# A helical minibinder against an SH3 domain-containing protein

The target is an SH3 domain-containing protein from Streptomycetaceae, and the sequence used may be just one domain of it.

Target sequence: MTFRSSRRFAIVAAATMALAGSLMTASPALAAPPQPYGTVVAEHGTYAYAHTLVGSQRLAFLHYGAEVGLHCEVVGETVDGNRIWYELRDRIGGRLAWTPARWMRNTGRVPACSA

Starting design, a minibinder of 81 residues: SVKEAKREFVEDKEAYADAVEADELTPEQLFALGRAGMRYANAAPENAEFIAVVARQLRAKLEELEPEALEEFDEEMRRLQ

Computed backbone of the complex, before any changes:
């Protein structure tokens, strides 16, 4: 029987190897970022911006599921009813970067940037 | 319009950031960005707190560059609210 077993084996093996690679701390920079950090929960992703508003220069694209270190939070342009922006822990091209909190889920409390 | 007010604010914000990096910031640029911010906040009131934060930052920088202009700046921001 099991006429499809060999075909399923090939597909399963490819999928599991990709997932296993992701979980094996392949990159120290992305493995368990120090708190606080956030995950991009919007399927469309979001951008890291040069200022706290959507019209400002886009410094990088943050894909859906990306885990990003957060430094602090600040009031910025309202995005879909949410006025909070996160300053990213890591600079991009030597520049401070911000992203709307609307598209993020943080793992812990993010302090105010003025604190 | 809201779209136009935002575009003007973004342009002035970017010019401000460039001037800061070049160490060429002028009081005139602080006033310009403040006015653009107030116009944007008036057109899109949900951004009033954001613009208030910007205005405080501009005021702090103006105090460093030309403190004698602070009264004029405060009056202009108040009149535009």
């Amino acid at each position: 029987m099991t006429f499809r077993s060999s075909r399923r084996f090939a597909i399963v093996a490819a999928a599991t190897m990709a997932l296993a690679g992701s979980l094996m701390t392949a990159s120290p920079a992305l493995a368990a970022p120090p708190q606080p950090y956030g995950t991009v929960v919007a399927e469309h992703g979001t951008y890291a911006y040069a200022h706290t508003l959507v019209g400002s220069q886009r410094l990088a694209f943050l894909h859906y599921g990306a885990e990003v270190g957060l430094h602090c939070e600040v009031v910025g342009e309202t995005v879909d009813g949410n006025r909070i922006w996160y300053e990213l822990r890591d600079r991009i091209g030597g520049r401070l970067a911000w992203t709307p909190a609307r598209w993020m889920r943080n793992t812990g409390r993010v302090p105010a940037c003025s604190a | 319009s809201v779209k136009e007010a935002k575009r003007e604010f973004v342009e002035d914000k970017e010019a401000y950031a460039d001037a800061v990096e070049a160490d060429e910031l002028t009081p005139e640029q602080l006033f310009a960005l403040g006015r653009a911010g107030m116009r944007y906040a008036n057109a899109a009131p949900e951004n009033a707190e954001f613009i208030a934060v910007v205005a405080r930052q501009l005021r702090a920088k103006l105090e460093e560059l030309e403190p004698e202009a602070l009264e004029e700046f405060d009056e202009e921001m108040r009149r535009l609210q």

All structures and effects on binding described here are computed, not measured.

The binder's first helix lays F9 and V10 against target L53 and K13 against target H51, while K6 forms a salt bridge with target E77. From the second helix, Y40 hydrogen-bonds to the same glutamate. The loop residues E46 and N47 hydrogen-bond to target T78. On the third helix, E49 pairs with target R83, and F50 rests on target L53, V75, G76 and E77. Every mutation below is made in the binder.

## K13V

K13, on the first helix, lies against target H51. The K13V mutant should bind much more tightly than the starting design, according to the prediction, and becomes the best design so far. The binder shifts, the valine touches target I11 as well as H51, and binder E14 gains a hydrogen bond to the backbone of target Q57. A compact nonpolar group probably suits this partly hydrophobic spot better than a long, charged one.

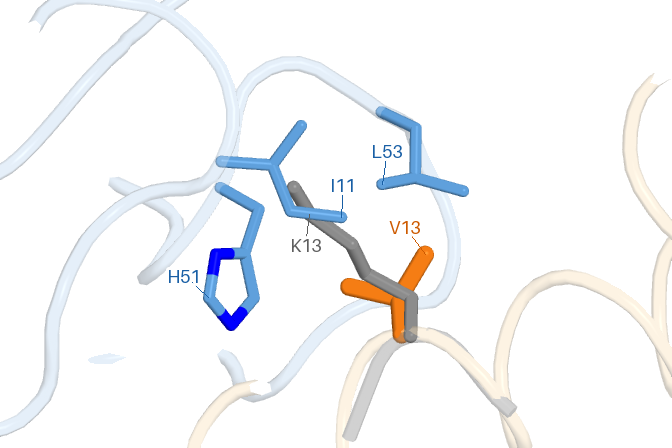
K13V near target I11, H51 and L53, with the old binder laid onto the new pose; the old side chain is gray, the new one orange and the target's residues blue. Only one of the repeated predictions is pictured each time, with dashes for its possible hydrogen bonds; the description keeps to bonds found in a majority of the models.

## D18E

D18, further along that helix, has no lasting contact with the target. Given D18E, the model would expect essentially unaltered binding, so aspartate stays. The glutamate finds no partner either. The pose moves and binder E14 loses its new hydrogen bond, which suggests that this bond is dispensable.

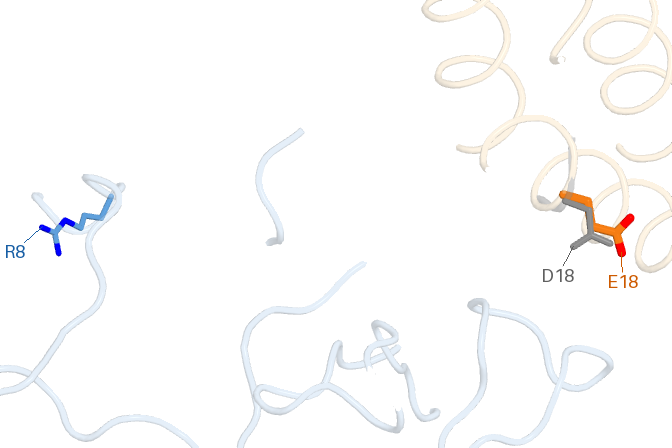
D18E, shown with target R8.

## Q57E

Binder Q57, on the third helix, only grazes target residues I11 to A14. Modelling finds that Q57E neither helps nor hurts binding, and it is not kept. The glutamate makes no stable contact, and the binder's E14 bond again disappears as the pose shifts. The glutamine's light touch apparently contributes little.

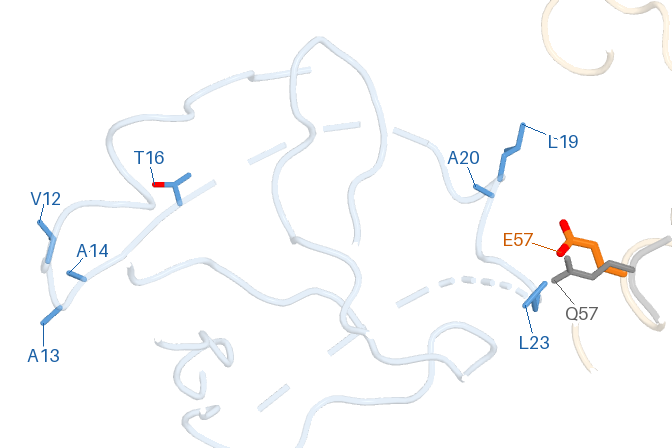
Q57E near target V12, A13, A14 and T16.

## V13Y and Q57Y

V13 sits against target I11 and H51, and binder Q57 brushes target I11 to A14. Replacing both with tyrosine seems to diminish predicted affinity, and the pair is dropped. Y13 keeps only H51, and Y57 settles on nothing. In the shifted pose, binder K6 loses a hydrogen bond to the backbone of target V54, and binder F50 leaves target L53. A ring may be too bulky at position 13, but either tyrosine could be responsible.

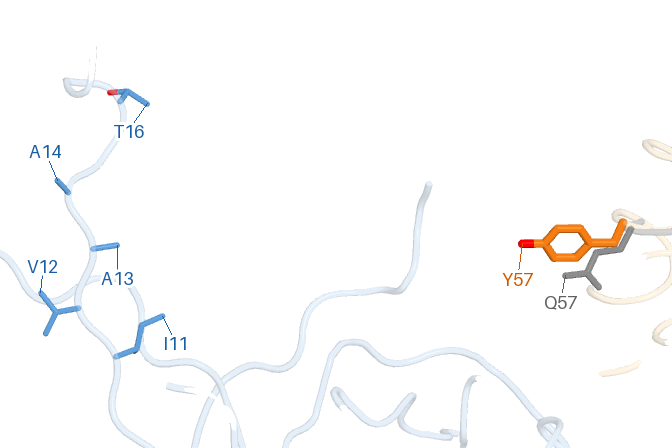
Q57Y beside target I11, V12, A13, A14 and T16.

## Y40E

Y40, on the second helix, hydrogen-bonds to target E77. Against the best design so far, Y40E is predicted to be far weaker, and it is discarded. The model can no longer place the binder with confidence. The likely cause is that a hydrogen-bond donor gives way to a negative charge facing another negative charge.

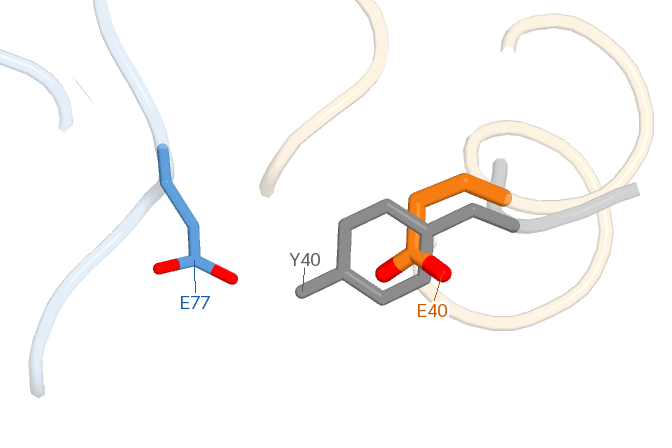
Y40E laid onto the earlier design's pose, with target E77.

## A17S

A17, one helical turn beyond V13, just reaches target H51. The A17S mutant should bind more tightly in the model, and it becomes the best design so far. The pose shifts, binder E14 gives up its backbone bond, and the serine lightly touches target H51 and R95. A small hydroxyl plausibly suits these polar neighbors, though such faint contacts do not fully explain the gain.

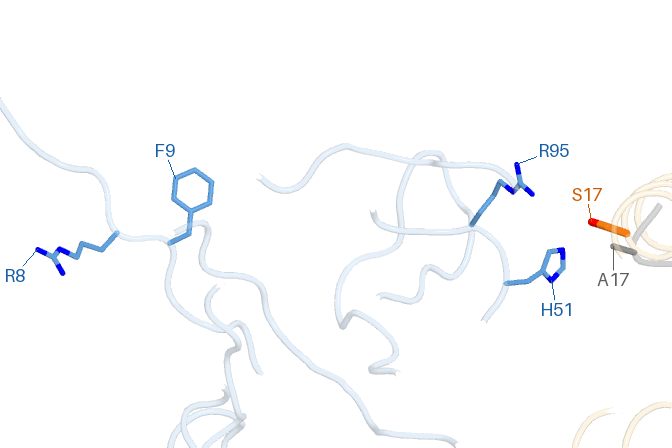
A17S among target R8, F9, H51 and R95.

## V13F and F50L

V13 now rests on target H51 and L53, and F50 on target L53, G76 and E77. Given V13F and F50L together, the model would expect greatly diminished binding, so neither is kept. F13 retains the valine's partners, but L50 loses target L53. Despite some gains elsewhere, binder K6 also loses its bond to target V54, and binder V53 comes off target V75. Extra bulk at 13, a missing ring at 50, or both may spoil the fit.

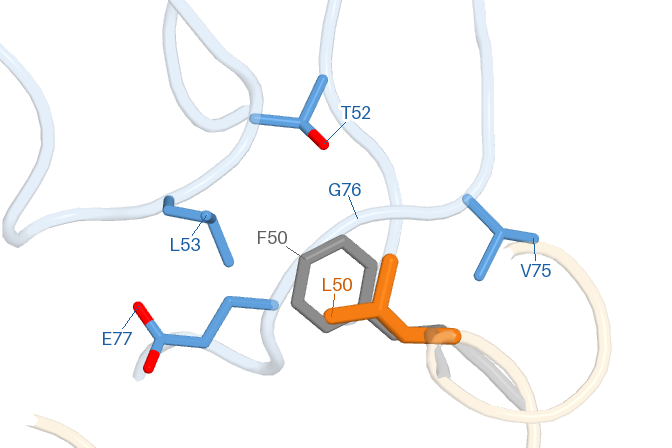
F50L with target T52, L53, V75, G76 and E77.

## V20I and V53I

V20, on the first helix, makes no consistent contact, while V53, on the third, lies against target V75. In the calculation, V20I with V53I helps binding, and this double mutant becomes the best design so far. I20 reaches target H51, and I53 stays on V75. As the pose adjusts, binder V10 meets target G55, and binder E14 contacts target S56 and regains its backbone bond. The longer side chains probably fill gaps, although their separate shares are unknown.

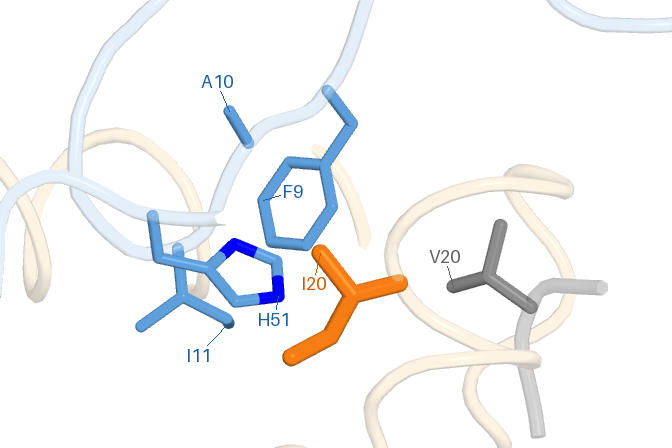
V20I near target F9, A10, I11 and H51, with the old binder laid onto the new pose.

## I53L

The new I53 is in contact with target V75. I53L seems to leave predicted affinity intact, and isoleucine remains. Leucine covers the same valine, so a nonpolar group of this size appears to serve with either branching pattern.

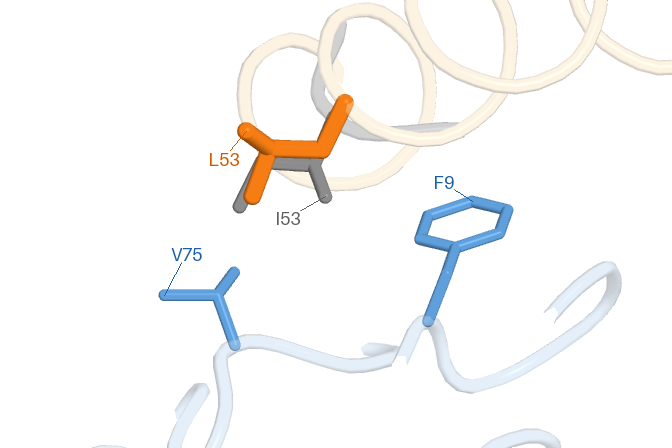
I53L with target F9 and V75.

## N47A

N47, in the loop before the third helix, forms hydrogen bonds with target T78, including its backbone. Compared with the best design so far, N47A is predicted to be much weaker and is set aside. Alanine cannot make these bonds. Binder E46 also loses T78, and binder Y40 no longer lies against target E77. New salt bridges from binder D18 and E21 to target R95 and R91, respectively, do not compensate. The asparagine appears to hold the whole loop in place.

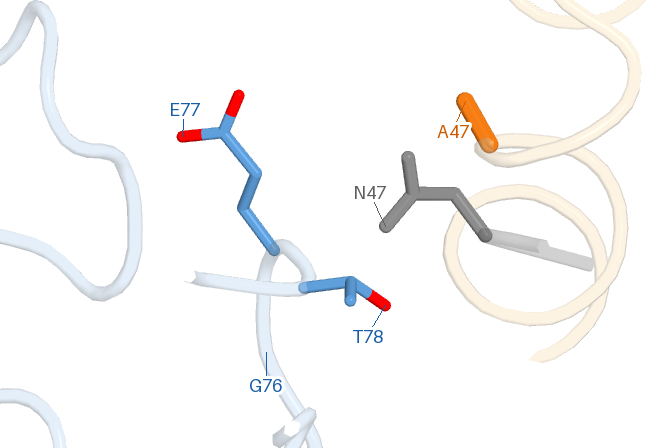
N47A next to target G76, E77 and T78.

## A60E

A60, on the third helix, stays clear of the target. The A60E mutant is expected to bind about as well as the best design so far and is not adopted. The glutamate does form a salt bridge with target R8, but an exposed ion pair may barely repay the cost of displacing water.

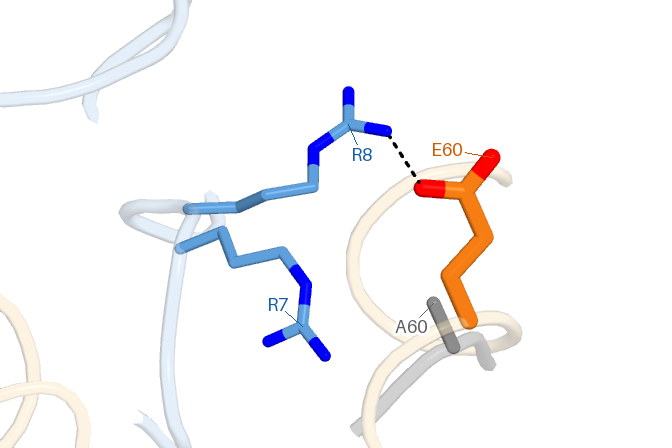
A60E near target R7 and R8.

## F9M

Binder F9, on the first helix, leans on target L53. Given F9M, the model would expect little change in binding, and phenylalanine stays. Methionine keeps the contact, binder K6 joins it on L53, and binder E21 pairs with target R91. This position seems to need nonpolar surface more than an aromatic ring.

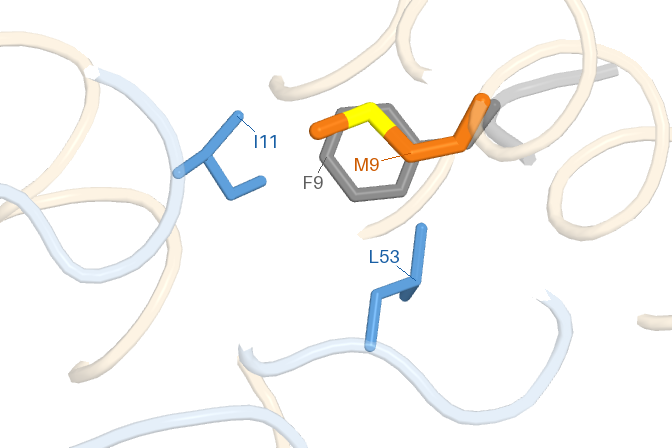
Binder mutation F9M with target I11 and L53.

## F50I and Q57V

F50 covers target V75, G76 and E77. Binder Q57 by now lies against target F9 and hydrogen-bonds to the backbone of target A10. When modelled together, F50I and Q57V hurt binding severely and are discarded. No reliable arrangement of the complex emerges. Both place a β-branched residue in a helix, while removing a broad ring and a polar side chain. As with F50L, losing the ring is a suspect, but neither mutant isolates it.

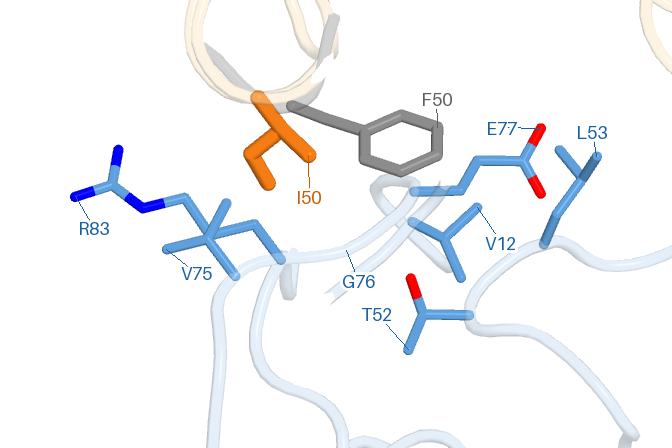
F50I laid onto the earlier design's pose, with target L53, V75, G76, E77 and R83.

## L58M

L58, on the third helix, contacts target F9. L58M seems to leave computed affinity much as it was, and is not carried forward. Methionine trades that contact for a glancing one with target V12, suggesting that little depends on the exact packing here.

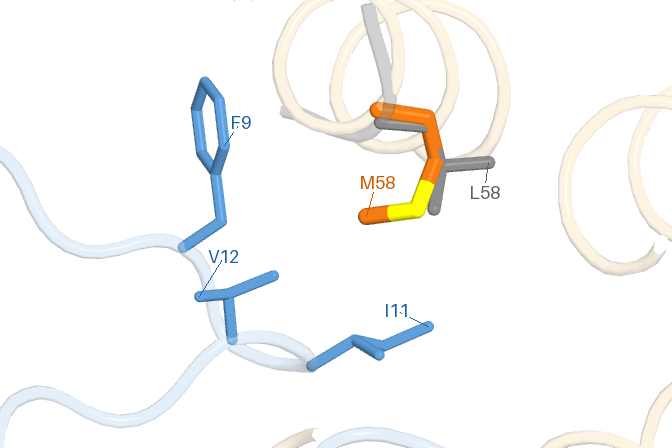
L58M near target F9, I11 and V12.

## N47D and K61E

N47 hydrogen-bonds to target T78, and K61, on the third helix, skims target F9. Relative to the best design so far, N47D with K61E is predicted to be weaker, and both are dropped. D47 preserves the bonds to T78, while E61 touches nothing steadily. However, binder Y40 lets go of target E77, and binder K6 loses its bond to target V54. A new negative charge near E77 may unsettle this region, though K61E could contribute.

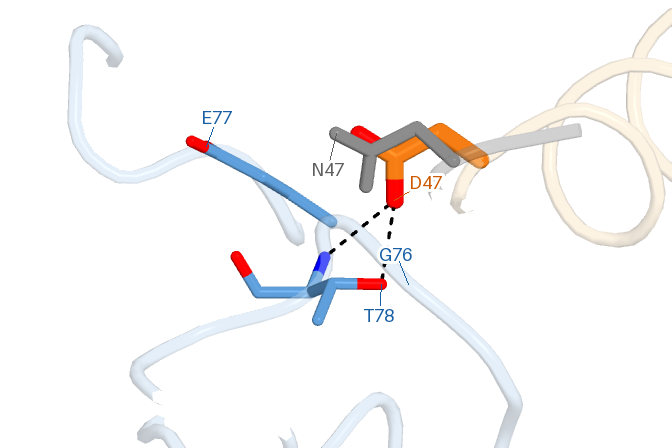
N47D alongside target G76, E77 and T78.

## K6L and E21H

K6 hydrogen-bonds to the backbone of target V54 and forms a salt bridge with target E77. Further along the first helix, E21 pairs with target R95. The K6L and E21H mutant is expected to bind far less tightly and is not kept. L6 scarcely reaches E77. H21 hydrogen-bonds to target R95 and the backbone of A50, and touches target L96 and W98. The pose shifts, loosening the packing of binder V10, Y40 and E49. Losing the salt bridges probably outweighs the histidine's new contacts, but the two mutations cannot be separated.

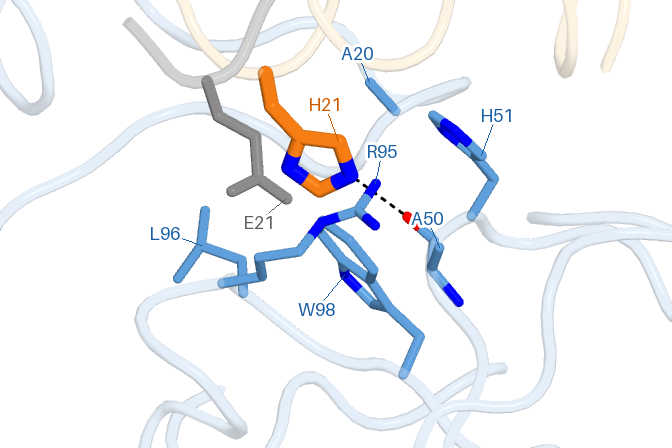
E21H among target A50, H51, R95, L96 and W98.

## E64W

E64, late in the third helix, makes only slight contact with target S5. Given E64W, the model would expect about the same binding, so glutamate is retained. The tryptophan finds no stable partner, and a large ring presumably adds little without a surface to cover.

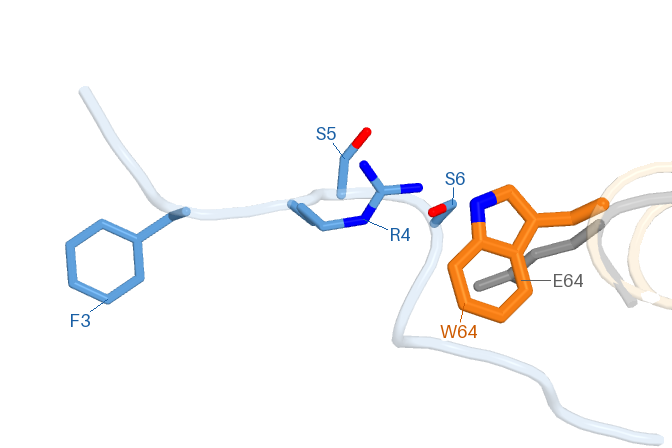
E64W near target F3, R4, S5 and S6.

## N47S

The next mutation returns to N47 and its hydrogen bonds with target T78. In the prediction, N47S hurts binding greatly, and asparagine stays. Serine only brushes target E77 and T78, and binder E21, Y40 and E49 all lose packing contacts. Polarity alone appears insufficient: serine is probably too short to make the bonds that both asparagine and aspartate can form.

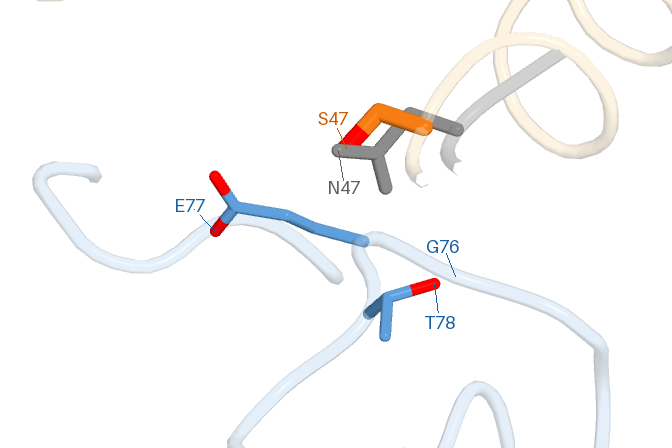
N47S with target G76, E77 and T78.

## D23E and Q57D

D23, in the loop after the first helix, grazes target F9. Binder Q57 lies on that ring and bonds to the backbone of target A10. Together, D23E and Q57D seem to leave predicted affinity intact, and neither is adopted. D57 keeps the glutamine's contacts, and E23 forms a salt bridge with target R8. As with A60E, pairing with this arginine brings no evident benefit.

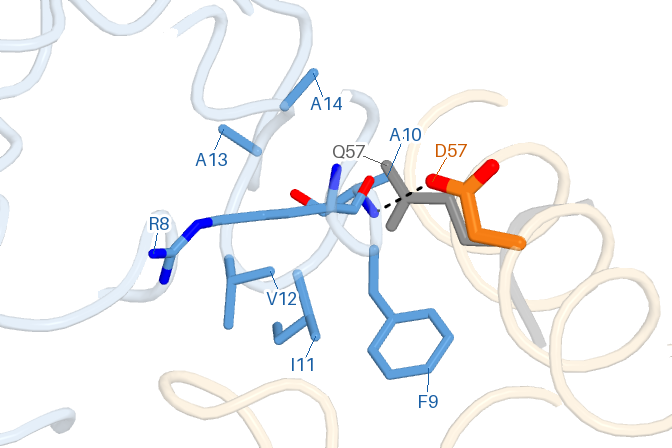
Q57D beside target residues R8 to A14.

## What the target wants from a binder

The best design overall carries K13V, A17S, V20I and V53I. It is predicted to bind far better than the starting design, with a confidently modelled interface.

Final design: SVKEAKREFVEDVEAYSDAIEADELTPEQLFALGRAGMRYANAAPENAEFIAIVARQLRAKLEELEPEALEEFDEEMRRLQ

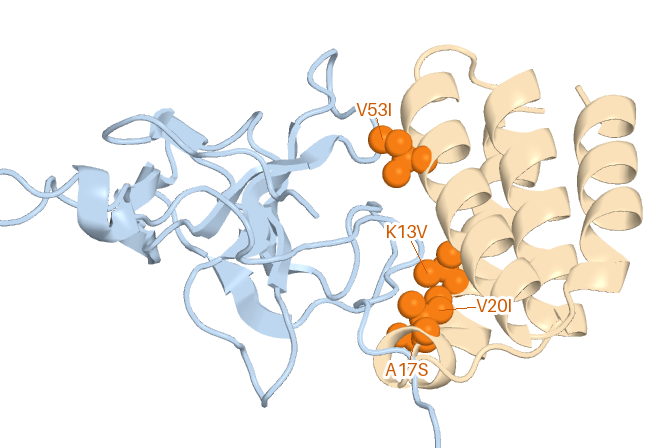
The whole final complex, with the target pale blue, the binder pale orange and the side chains that differ from the start as orange spheres.

The predictions favor precise polar contacts around target E77 and T78. Binder Y40 should keep its hydrogen bond to E77, and position 47 is best served by asparagine, which is neutral and long enough to bond to T78. Less certainly, since they were changed only in pairs, the predictions favor keeping the ring of binder F50 over target V75 to E77, and the salt bridges from binder K6 and E21 to target E77 and R95.

Along target H51 and L53, they favor modest side chains on the binder: valine at 13 and serine at 17, which in the final model hydrogen-bonds to target H51 and R95. Isoleucine at 20 is favored as part of a pair with isoleucine at 53, over target V75. Leucine does equally well at 53, as does methionine at 9.

The predictions argue against acidic side chains near target E77, shorter ones at binder position 47, and probably aromatic ones at 13. They show no reward for salt bridges to target R8 or for added bulk at the edge of the interface.